# A nanobody against a bacterial NUDIX hydrolase

Target, a bacterial NUDIX hydrolase: MAPSDPLAEEVLETRYLYQGRILDLRVAKVALPNGRTAQREIVEHGEVAAIVPIDENGRVLLVRQFRIALGRETLEIPAGGLDPGEKPEEAAQRELQEETGYKAAQLHRLGGFYVSPGYCTEFIHVFLAQGLYPSGGHPADDEAIHPLWLPLPEALEMANTGRLDDAKTVIGLLWAARSLGTR

Starting nanobody, numbered sequentially along the chain: EVQLVESGGGLVQPGGSLRLSCAASGRSIRFYTMAWFRQAPGQEREFVAGIYRRSGTTLYADSVRGRFTNSRDNSKNTLYLQMNSLRAEDTAVYYCAAIRHGGGRNRFIAEFFDYWGQGTLVTVSS

Here is the predicted structure of the unmutated complex.
Amino acid sequence: MAPSDPLAEEVLETRYLYQGRILDLRVAKVALPNGRTAQREIVEHGEVAAIVPIDENGRVLLVRQFRIALGRETLEIPAGGLDPGEKPEEAAQRELQEETGYKAAQLHRLGGFYVSPGYCTEFIHVFLAQGLYPSGGHPADDEAIHPLWLPLPEALEMANTGRLDDAKTVIGLLWAARSLGTR
Amino acid sequence: EVQLVESGGGLVQPGGSLRLSCAASGRSIRFYTMAWFRQAPGQEREFVAGIYRRSGTTLYADSVRGRFTNSRDNSKNTLYLQMNSLRAEDTAVYYCAAIRHGGGRNRFIAEFFDYWGQGTLVTVSS
Repeated sequence: MAPSDPLAEEVLETRYLYQGRILDLRVAKVALPNGRTAQREIVEHGEVAAIVPIDENGRVLLVRQFRIALGRETLEIPAGGLDPGEKPEEAAQRELQEETGYKAAQLHRLGGFYVSPGYCTEFIHVFLAQGLYPSGGHPADDEAIHPLWLPLPEALEMANTGRLDDAKTVIGLLWAARSLGTR
Repeated sequence: EVQLVESGGGLVQPGGSLRLSCAASGRSIRFYTMAWFRQAPGQEREFVAGIYRRSGTTLYADSVRGRFTNSRDNSKNTLYLQMNSLRAEDTAVYYCAAIRHGGGRNRFIAEFFDYWGQGTLVTVSS
């Protein structure tokens, strides 16, 4: 059956170079629409839920953690990968609790995006969380994650000036502000 | 941190049954994906059965499917492996393992698990 997309590439063969705990790396040989072949480097990563937790006083709850890939600390919205059979909203609540110790009475999906579709399959679902209440929880033993409250206008200023430089954090903050009517 | 202690191993005849227990302490097992691995002398550890932290969904190695049942009791903070129709090739040290991160790849590979018990020996012999 012919493909329905004239830009489609057909995978001819694939070879996994690494199959790890959180990602797989493969190289695919593909047939292009014009009949030529090419190689594609592909990172396979599971889906993620990310959460913008905002309290009744207009503060957002972020987490500080060390990111070895960058060699430094970052300030980010809470996020984590979906487990098998887990719906995105279930994962959002679980990750919020585990990373910050809070649960939310209301979760609203703001949207989702691919992190870098030119080579990576990671998709992030973004949620606004409101009605926050303490519920116990803790990061995984191999993570040091420190919650931090900021006024939402301050966090937005940092996003707009590049002082926050994590994509899901910038997108989440901007989407949350739009949803709440804050600009 | 979670600590794991296996029990229930022993000597059993072919066709017999055993029930292994993995008692956890320090943390609630409901937050961990857990698995049983086994290692026979001179062999690498192999996956036996796993259970995901949120769903409780279980997976089994092909060699034990239909004979072993993996379950957990969160109120007792304990993981169980019911082993029926045992065979000589089931002889091994059985290990309980846990990991907090489900991860996007969700594989039951021994190298990915952070917490391990000391093991319990199961011998199947006439």

All structures and binding effects described here are computed rather than measured.

## CDR2 and the end of CDR3

Trial 1 is S55N/D114S. The binder's Ser55 grazes target Pro84, while its Asp114 forms a salt bridge with target Arg21 but lies near the like-charged Asp142. The binder's predicted grip is about as it was, so the starting sequence remains the working design. Asn55 hydrogen-bonds to the Pro84 backbone, and Ser114 makes no lasting contact. The new bond and relief from repulsion may offset the lost bridge.

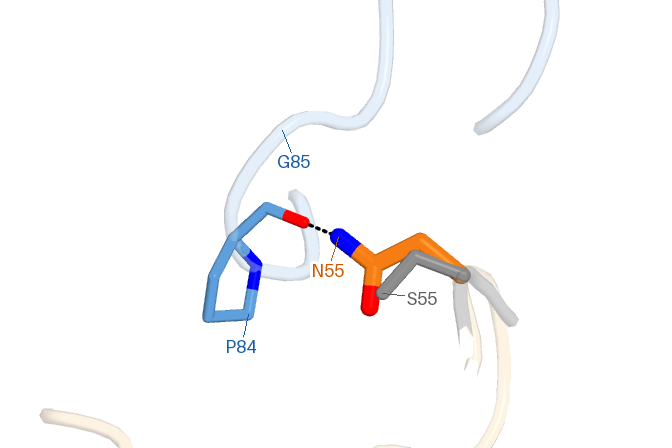
S55N beside target Pro84 and Gly85, with the old side chain gray, the new one orange and target residues blue. These views use one predicted model apiece and draw its polar contacts as dashes; the description keeps to bonds found in a majority of the models.

Trial 2 pairs D114S/Y115M, replacing the same aspartate and a tyrosine that brushes target Asp141. Interaction is predicted to be disfavoured, and the pair is dropped. The variant cannot be placed reliably on the target. Since D114S was tolerated alongside S55N, suspicion falls on Tyr115, although its faint contact explains little.

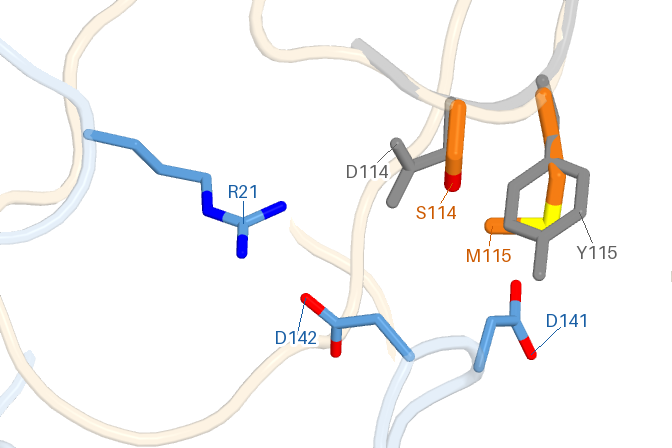
D114S/Y115M with target Arg21, Asp141 and Asp142.

Trial 3, R54Y/S55K, concerns CDR2, where Arg54 lies against target Glu86 and pairs with Glu90, and Ser55 skims Pro84. Modelling suggests a large gain in affinity, and this becomes the working design. Tyr54 spreads across target Asp83, Gly85, Glu86 and Glu90, hydrogen-bonding to the last, while Lys55 finds no steady partner. The ring probably covers this loop better, and the lysine preserves the positive charge near an acidic surface, but their contributions cannot be separated.

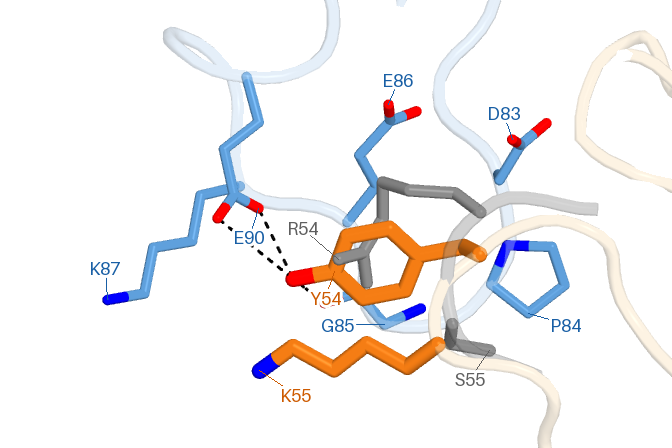
R54Y/S55K with target Asp83 through Lys87 and Glu90.

## CDR3 and the interface arginines

Trial 4 is R100T/F112E. The binder's Arg100 bridges to target Glu98, hydrogen-bonds to the His138 backbone and touches Ala140; its Phe112 rests on target Gly20 and Arg21. The predicted grip is greatly loosened, and neither replacement is kept. No dependable pose emerges. Threonine lacks arginine's reach and charge, and glutamate offers no flat surface to lay against the loop, so either could be responsible.

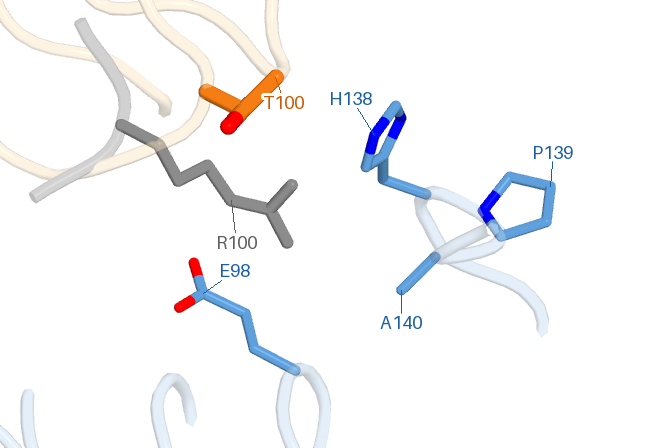
R100T with target Glu98, His138, Pro139 and Ala140.

Trial 5 brings G103N/N106S to the middle of CDR3. Gly103 lightly contacts target Ile22, His45 and Gly46, and Asn106 sits against Pro84. The variant is predicted to bind less well and is set aside. Asn103 touches Ile22 and hydrogen-bonds to the backbone there and at Arg21, but Ser106 hardly reaches Pro84. Lost packing or lost glycine flexibility may outweigh the new bonds.

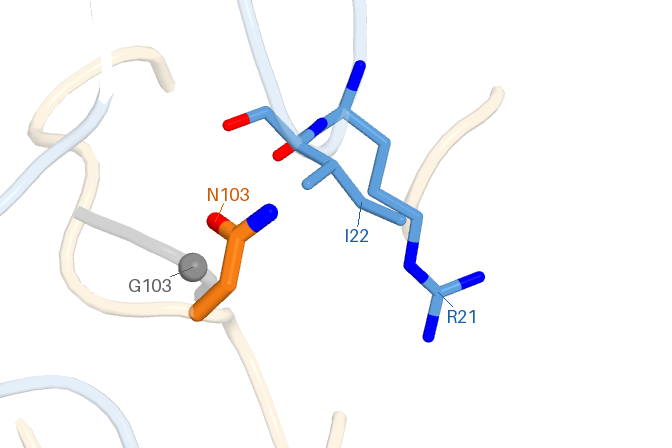
G103N with target Arg21 and Ile22.

Trial 6 is R27H/Y115T. Arg27 in CDR1 forms a salt bridge with target Asp141, and Tyr115 grazes Asp141 and Asp142. The modelled binder loses affinity, so the working design stands. His27 only brushes Asp141, and Thr115 has no persistent contact. The missing bridge is a plausible cost in this pose, though Tyr115 has now been replaced in two weaker variants.

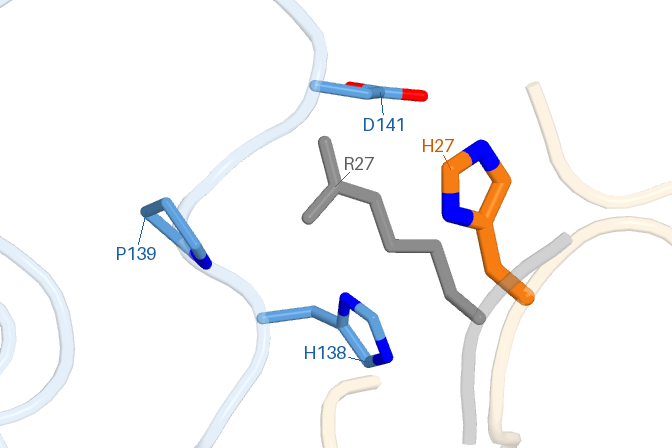
R27H with target His138, Pro139 and Asp141.

Trial 7, R53Y/R100I/R105M, exchanges three binder arginines. Arg53 pairs with target Asp83 and Glu98, despite lying against Arg94, and Arg100 also pairs with Glu98. Arg105 runs along target Arg21, Ile22 and Leu23 and bridges to Asp24 and Glu44. The computed grip is far looser, and the variant is discarded. It has no trustworthy placement, presumably because uncharged side chains cannot sustain the salt bridges to these acidic patches.

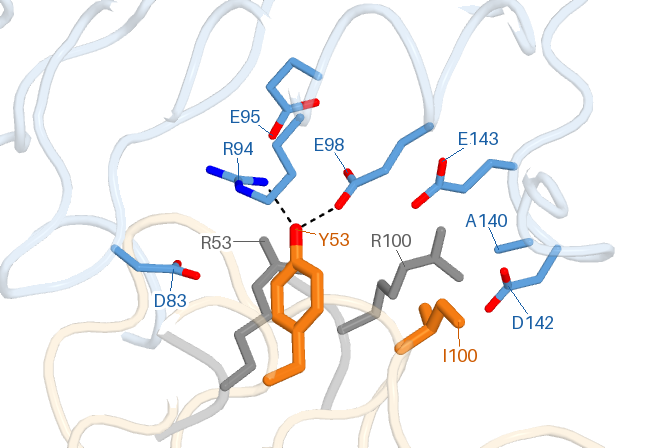
R53Y/R100I with target Asp83, Arg94, Glu95, Glu98, Ala140, Asp142 and Glu143.

## Aromatic side chains and their neighbours

Trial 8 is Y52L/Y54T. The binder's Tyr52 rests on target Pro84, and its Tyr54 covers Asp83, Gly85, Glu86 and Glu90. Interaction is expected to be disfavoured, and both tyrosines stay. Leu52 still meets Pro84. Thr54 hydrogen-bonds to Asp83 and touches Glu86, but gives up Gly85 and Glu90. The smaller side chains probably cover too little of this surface.

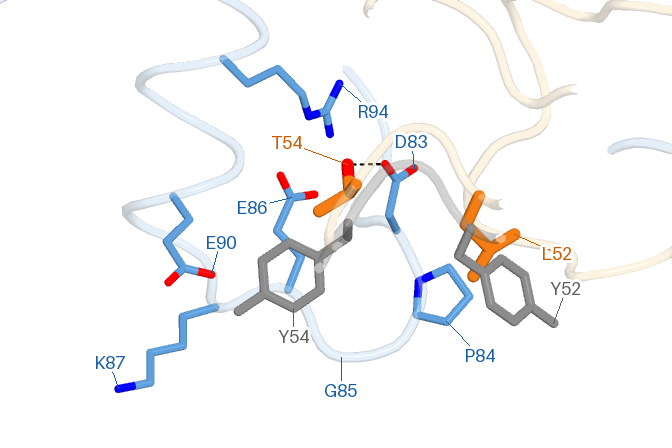
Y52L/Y54T with target Asp83 through Lys87, Glu90 and Arg94.

Trial 9, F112M/D114G, replaces the ring lying on target Gly20 and Arg21 and the aspartate paired with Arg21. Modelling indicates a loss of affinity, and the pair is not retained. Met112 keeps Arg21 but loses Gly20, and Gly114 has no stable contact. A flexible methionine may fit the loop less well than a flat ring, though glycine could also loosen the base of CDR3.

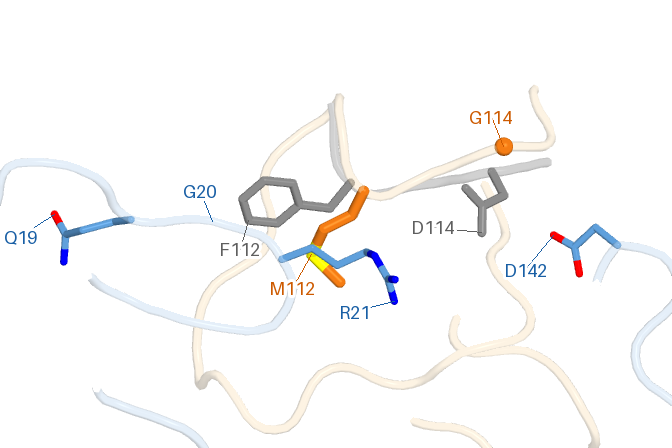
F112M/D114G with target Gln19, Gly20, Arg21 and Asp142.

Trial 10 combines R27L/G103T/F112M. The binder's Arg27 pairs with target Asp141, Gly103 skims Ile22, His45 and Gly46, and Phe112 covers Gly20 and Arg21. The predicted grip is loosened, leaving the working design unchanged. The pose shifts, Leu27 disengages, and Thr103 and Met112 both lie against Arg21. Methionine again misses Gly20, but the lost bridge or a stiffer loop could matter just as much.

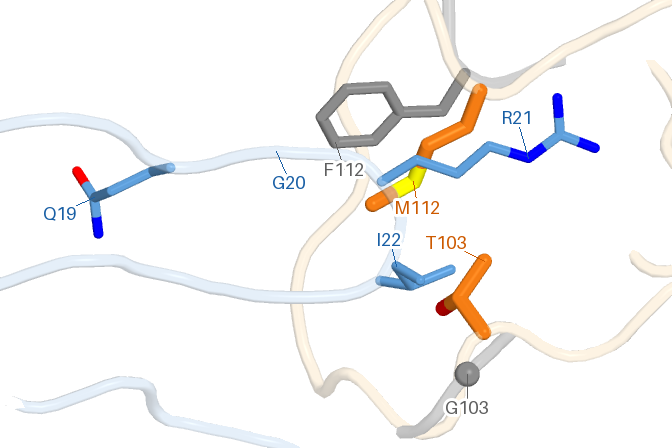
G103T/F112M with target Gln19 through Ile22.

Trial 11 is F31R/I99E. Phe31 in CDR1 rests against target His138, and Ile99 in CDR3 only grazes target Arg21. Interaction is predicted to be favoured, and the variant becomes the working design. Arg31 forms a salt bridge with target Glu98, and Glu99 another with Arg21. The pose shifts, moving the binder's Tyr54 off Asp83, Gly85 and Glu86 and onto Arg94. Exchanging hydrophobic side chains for complementary charges is the likely benefit, though neither replacement is tested alone.

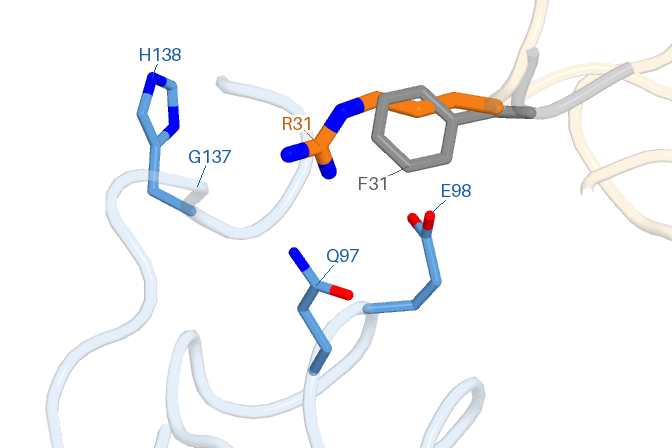
F31R with target Gln97, Glu98, Gly137 and His138.

## The middle of CDR3

Trial 12 is R100S/H101D/N106S. In the current pose, the binder's Arg100 bridges to target Asp142, His101 hydrogen-bonds through its backbone to Arg21, and Asn106 brushes Pro84. Modelling suggests a large loss of affinity, and the replacements are dropped. The binder moves, Ser100 scarcely reaches Asp142, and neither Asp101 nor Ser106 holds a contact. Removing a positive charge and adding a negative one near Asp142 is probably costly.

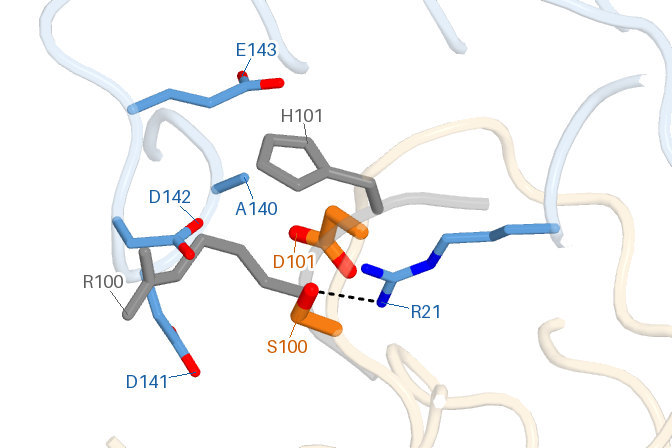
R100S/H101D with target Arg21 and Ala140 through Glu143.

Trial 13 is G103L/R107N. The backbone of the binder's Gly103 now hydrogen-bonds to target Asp83, while Arg107 bonds to the Gly20 backbone and pairs with Asp24. The predicted grip is much weaker, so the working design stands. The modelling settles on no reliable arrangement. Leucine may crowd a close backbone approach, and the shorter, neutral asparagine cannot reproduce the salt bridge.

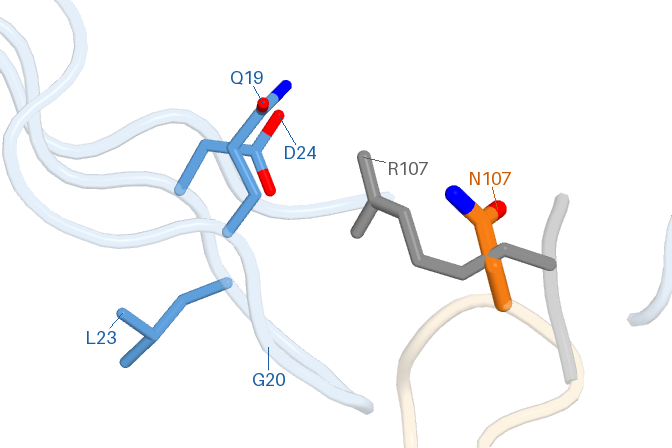
R107N, laid onto the working design's pose, with target Gln19, Gly20, Leu23 and Asp24.

Trial 14 is R27G/H101R/N106R. The binder's Arg27 by now only skims target His138, Ala140 and Asp141; His101 has its backbone bond to Arg21, and Asn106 grazes Pro84. Interaction is expected to be favoured, and all three replacements enter the working design.

In a shifted pose, Arg101 pairs with target Asp142 and lies against Ile145. Arg106 makes a backbone hydrogen bond with Arg21, runs along Ile22 and Leu23, and bridges to Asp24 and Glu44, taking over the job of the binder's Arg105. The new arginines probably supply the gain. Gly27 makes no lasting contact, but with the Asp141 bridge already gone there was likely little to lose.

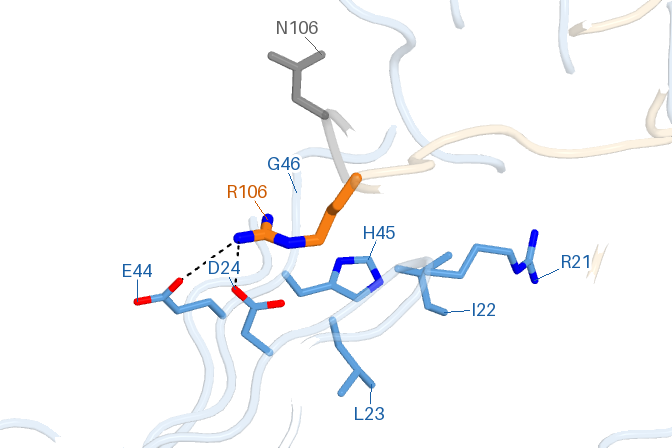
N106R with target Arg21 through Asp24 and Glu44 through Gly46.

Trial 15 is T33S/G103S/R105P. The binder's Thr33 has no steady partner, Gly103 brushes target Ile22, Gly81, Asp83 and Glu95, and Arg105 lies against the like-charged Arg21. The modelled binder retains about the same affinity, and the variant is not adopted. Ser33 stays out of contact, Ser103 hydrogen-bonds to the Gly81 backbone, and Pro105 still touches Arg21. The new bond and reduced repulsion may balance the loss of binder Arg101's contact with Ile145 and binder Gly104's backbone bond to Leu82.

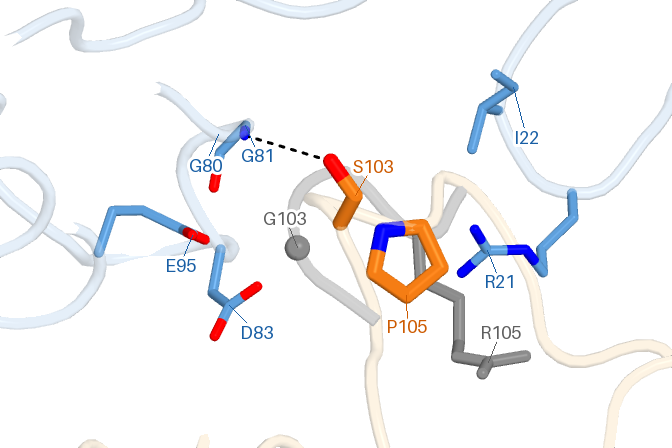
G103S/R105P with target Arg21, Ile22, Gly80, Gly81, Asp83 and Glu95.

Trial 16, Y52H/G103Y, replaces the tyrosine resting on target Asp83 and Pro84 and that same lightly touching glycine. The computed grip is greatly loosened, and neither is kept. The pose shifts, His52 retains only Pro84, and Tyr103 lies against Arg21 and Ile22. The binder's Lys55 leaves target Glu86, and its Gly104 loses the bond to Leu82. A ring at 103 may displace the loop, consistent with serine being the only replacement there in a tolerated variant, but His52 may share the cost.

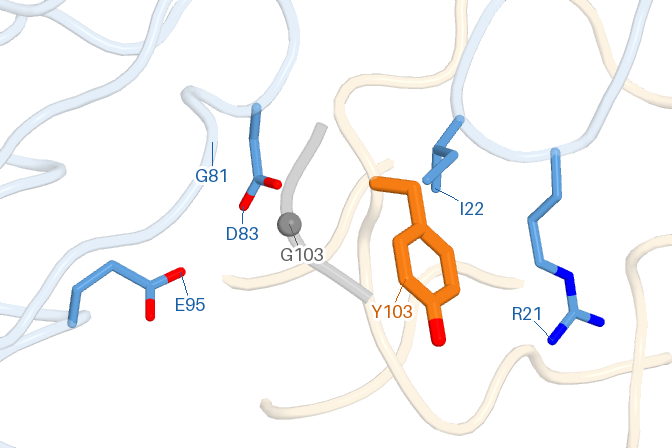
G103Y with target Arg21, Ile22, Gly81, Asp83 and Glu95.

Trial 17 is S28T/R105P. The binder's Ser28 makes no steady contact, and Arg105 sits against target Arg21. Interaction is predicted to be essentially unaffected, and the working design stays. Thr28 also lacks a partner, and Pro105 just grazes Arg21. As in trial 15, Arg105 appears dispensable once Arg106 holds the acidic pair.

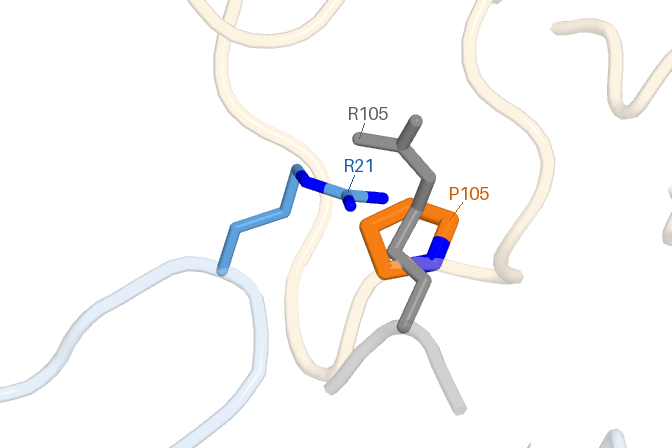
R105P with target Arg21.

## The assembled interface

The best design overall is that of trial 14, carrying R27G/F31R/R54Y/S55K/I99E/H101R/N106R. It is predicted to bind far better than the start, with moderate confidence in the modelled interface.

Final sequence: EVQLVESGGGLVQPGGSLRLSCAASGGSIRRYTMAWFRQAPGQEREFVAGIYRYKGTTLYADSVRGRFTNSRDNSKNTLYLQMNSLRAEDTAVYYCAAERRGGGRRRFIAEFFDYWGQGTLVTVSS

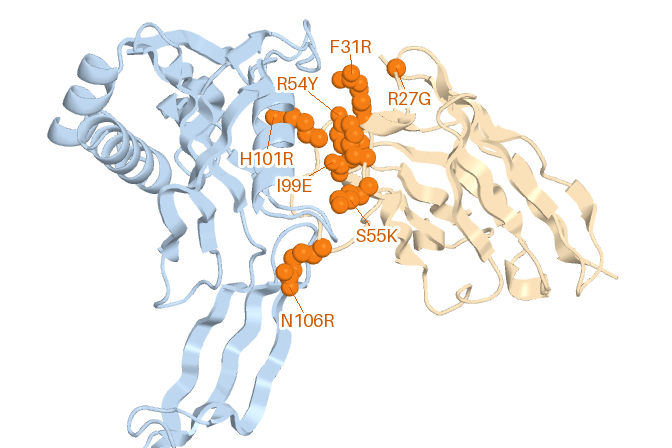
The final complex, with the target pale blue, the binder pale orange and side chains that differ from the start as orange spheres.

## What the target wants from a binder

The predictions favour long, positive side chains aimed at the target's acidic patches. In CDR3, Arg106 reaches target Asp24 and Glu44, Arg107 shares Asp24, and Arg101 meets Asp142. In CDR2, Arg53 engages target Asp83, Glu95 and Glu98, and Lys55 pairs with Glu90. The bridges made by the binder's Arg31 and Glu99 do not persist in the final pose, so their value is less certain.

Between these anchors, the models favour broad side chains: binder Tyr52 on target Asp83 and Pro84, Tyr54 on Arg94, and Phe112 with Ile109 against the Arg21 loop. Binder position 103 is best kept small, as glycine or perhaps serine, where CDR3 approaches the target backbone. Positions 28, 33 and, with Arg106 present, 105 accept the replacements tried.

The predictions argue against bulk at binder position 103, acid at 101 or 112, giving up the rings at 52, 54, 112 and 115, and neutralising Arg53, Arg100 or Arg107. Because every trial combines replacements, these preferences are inferred from groups of changes rather than established for single residues.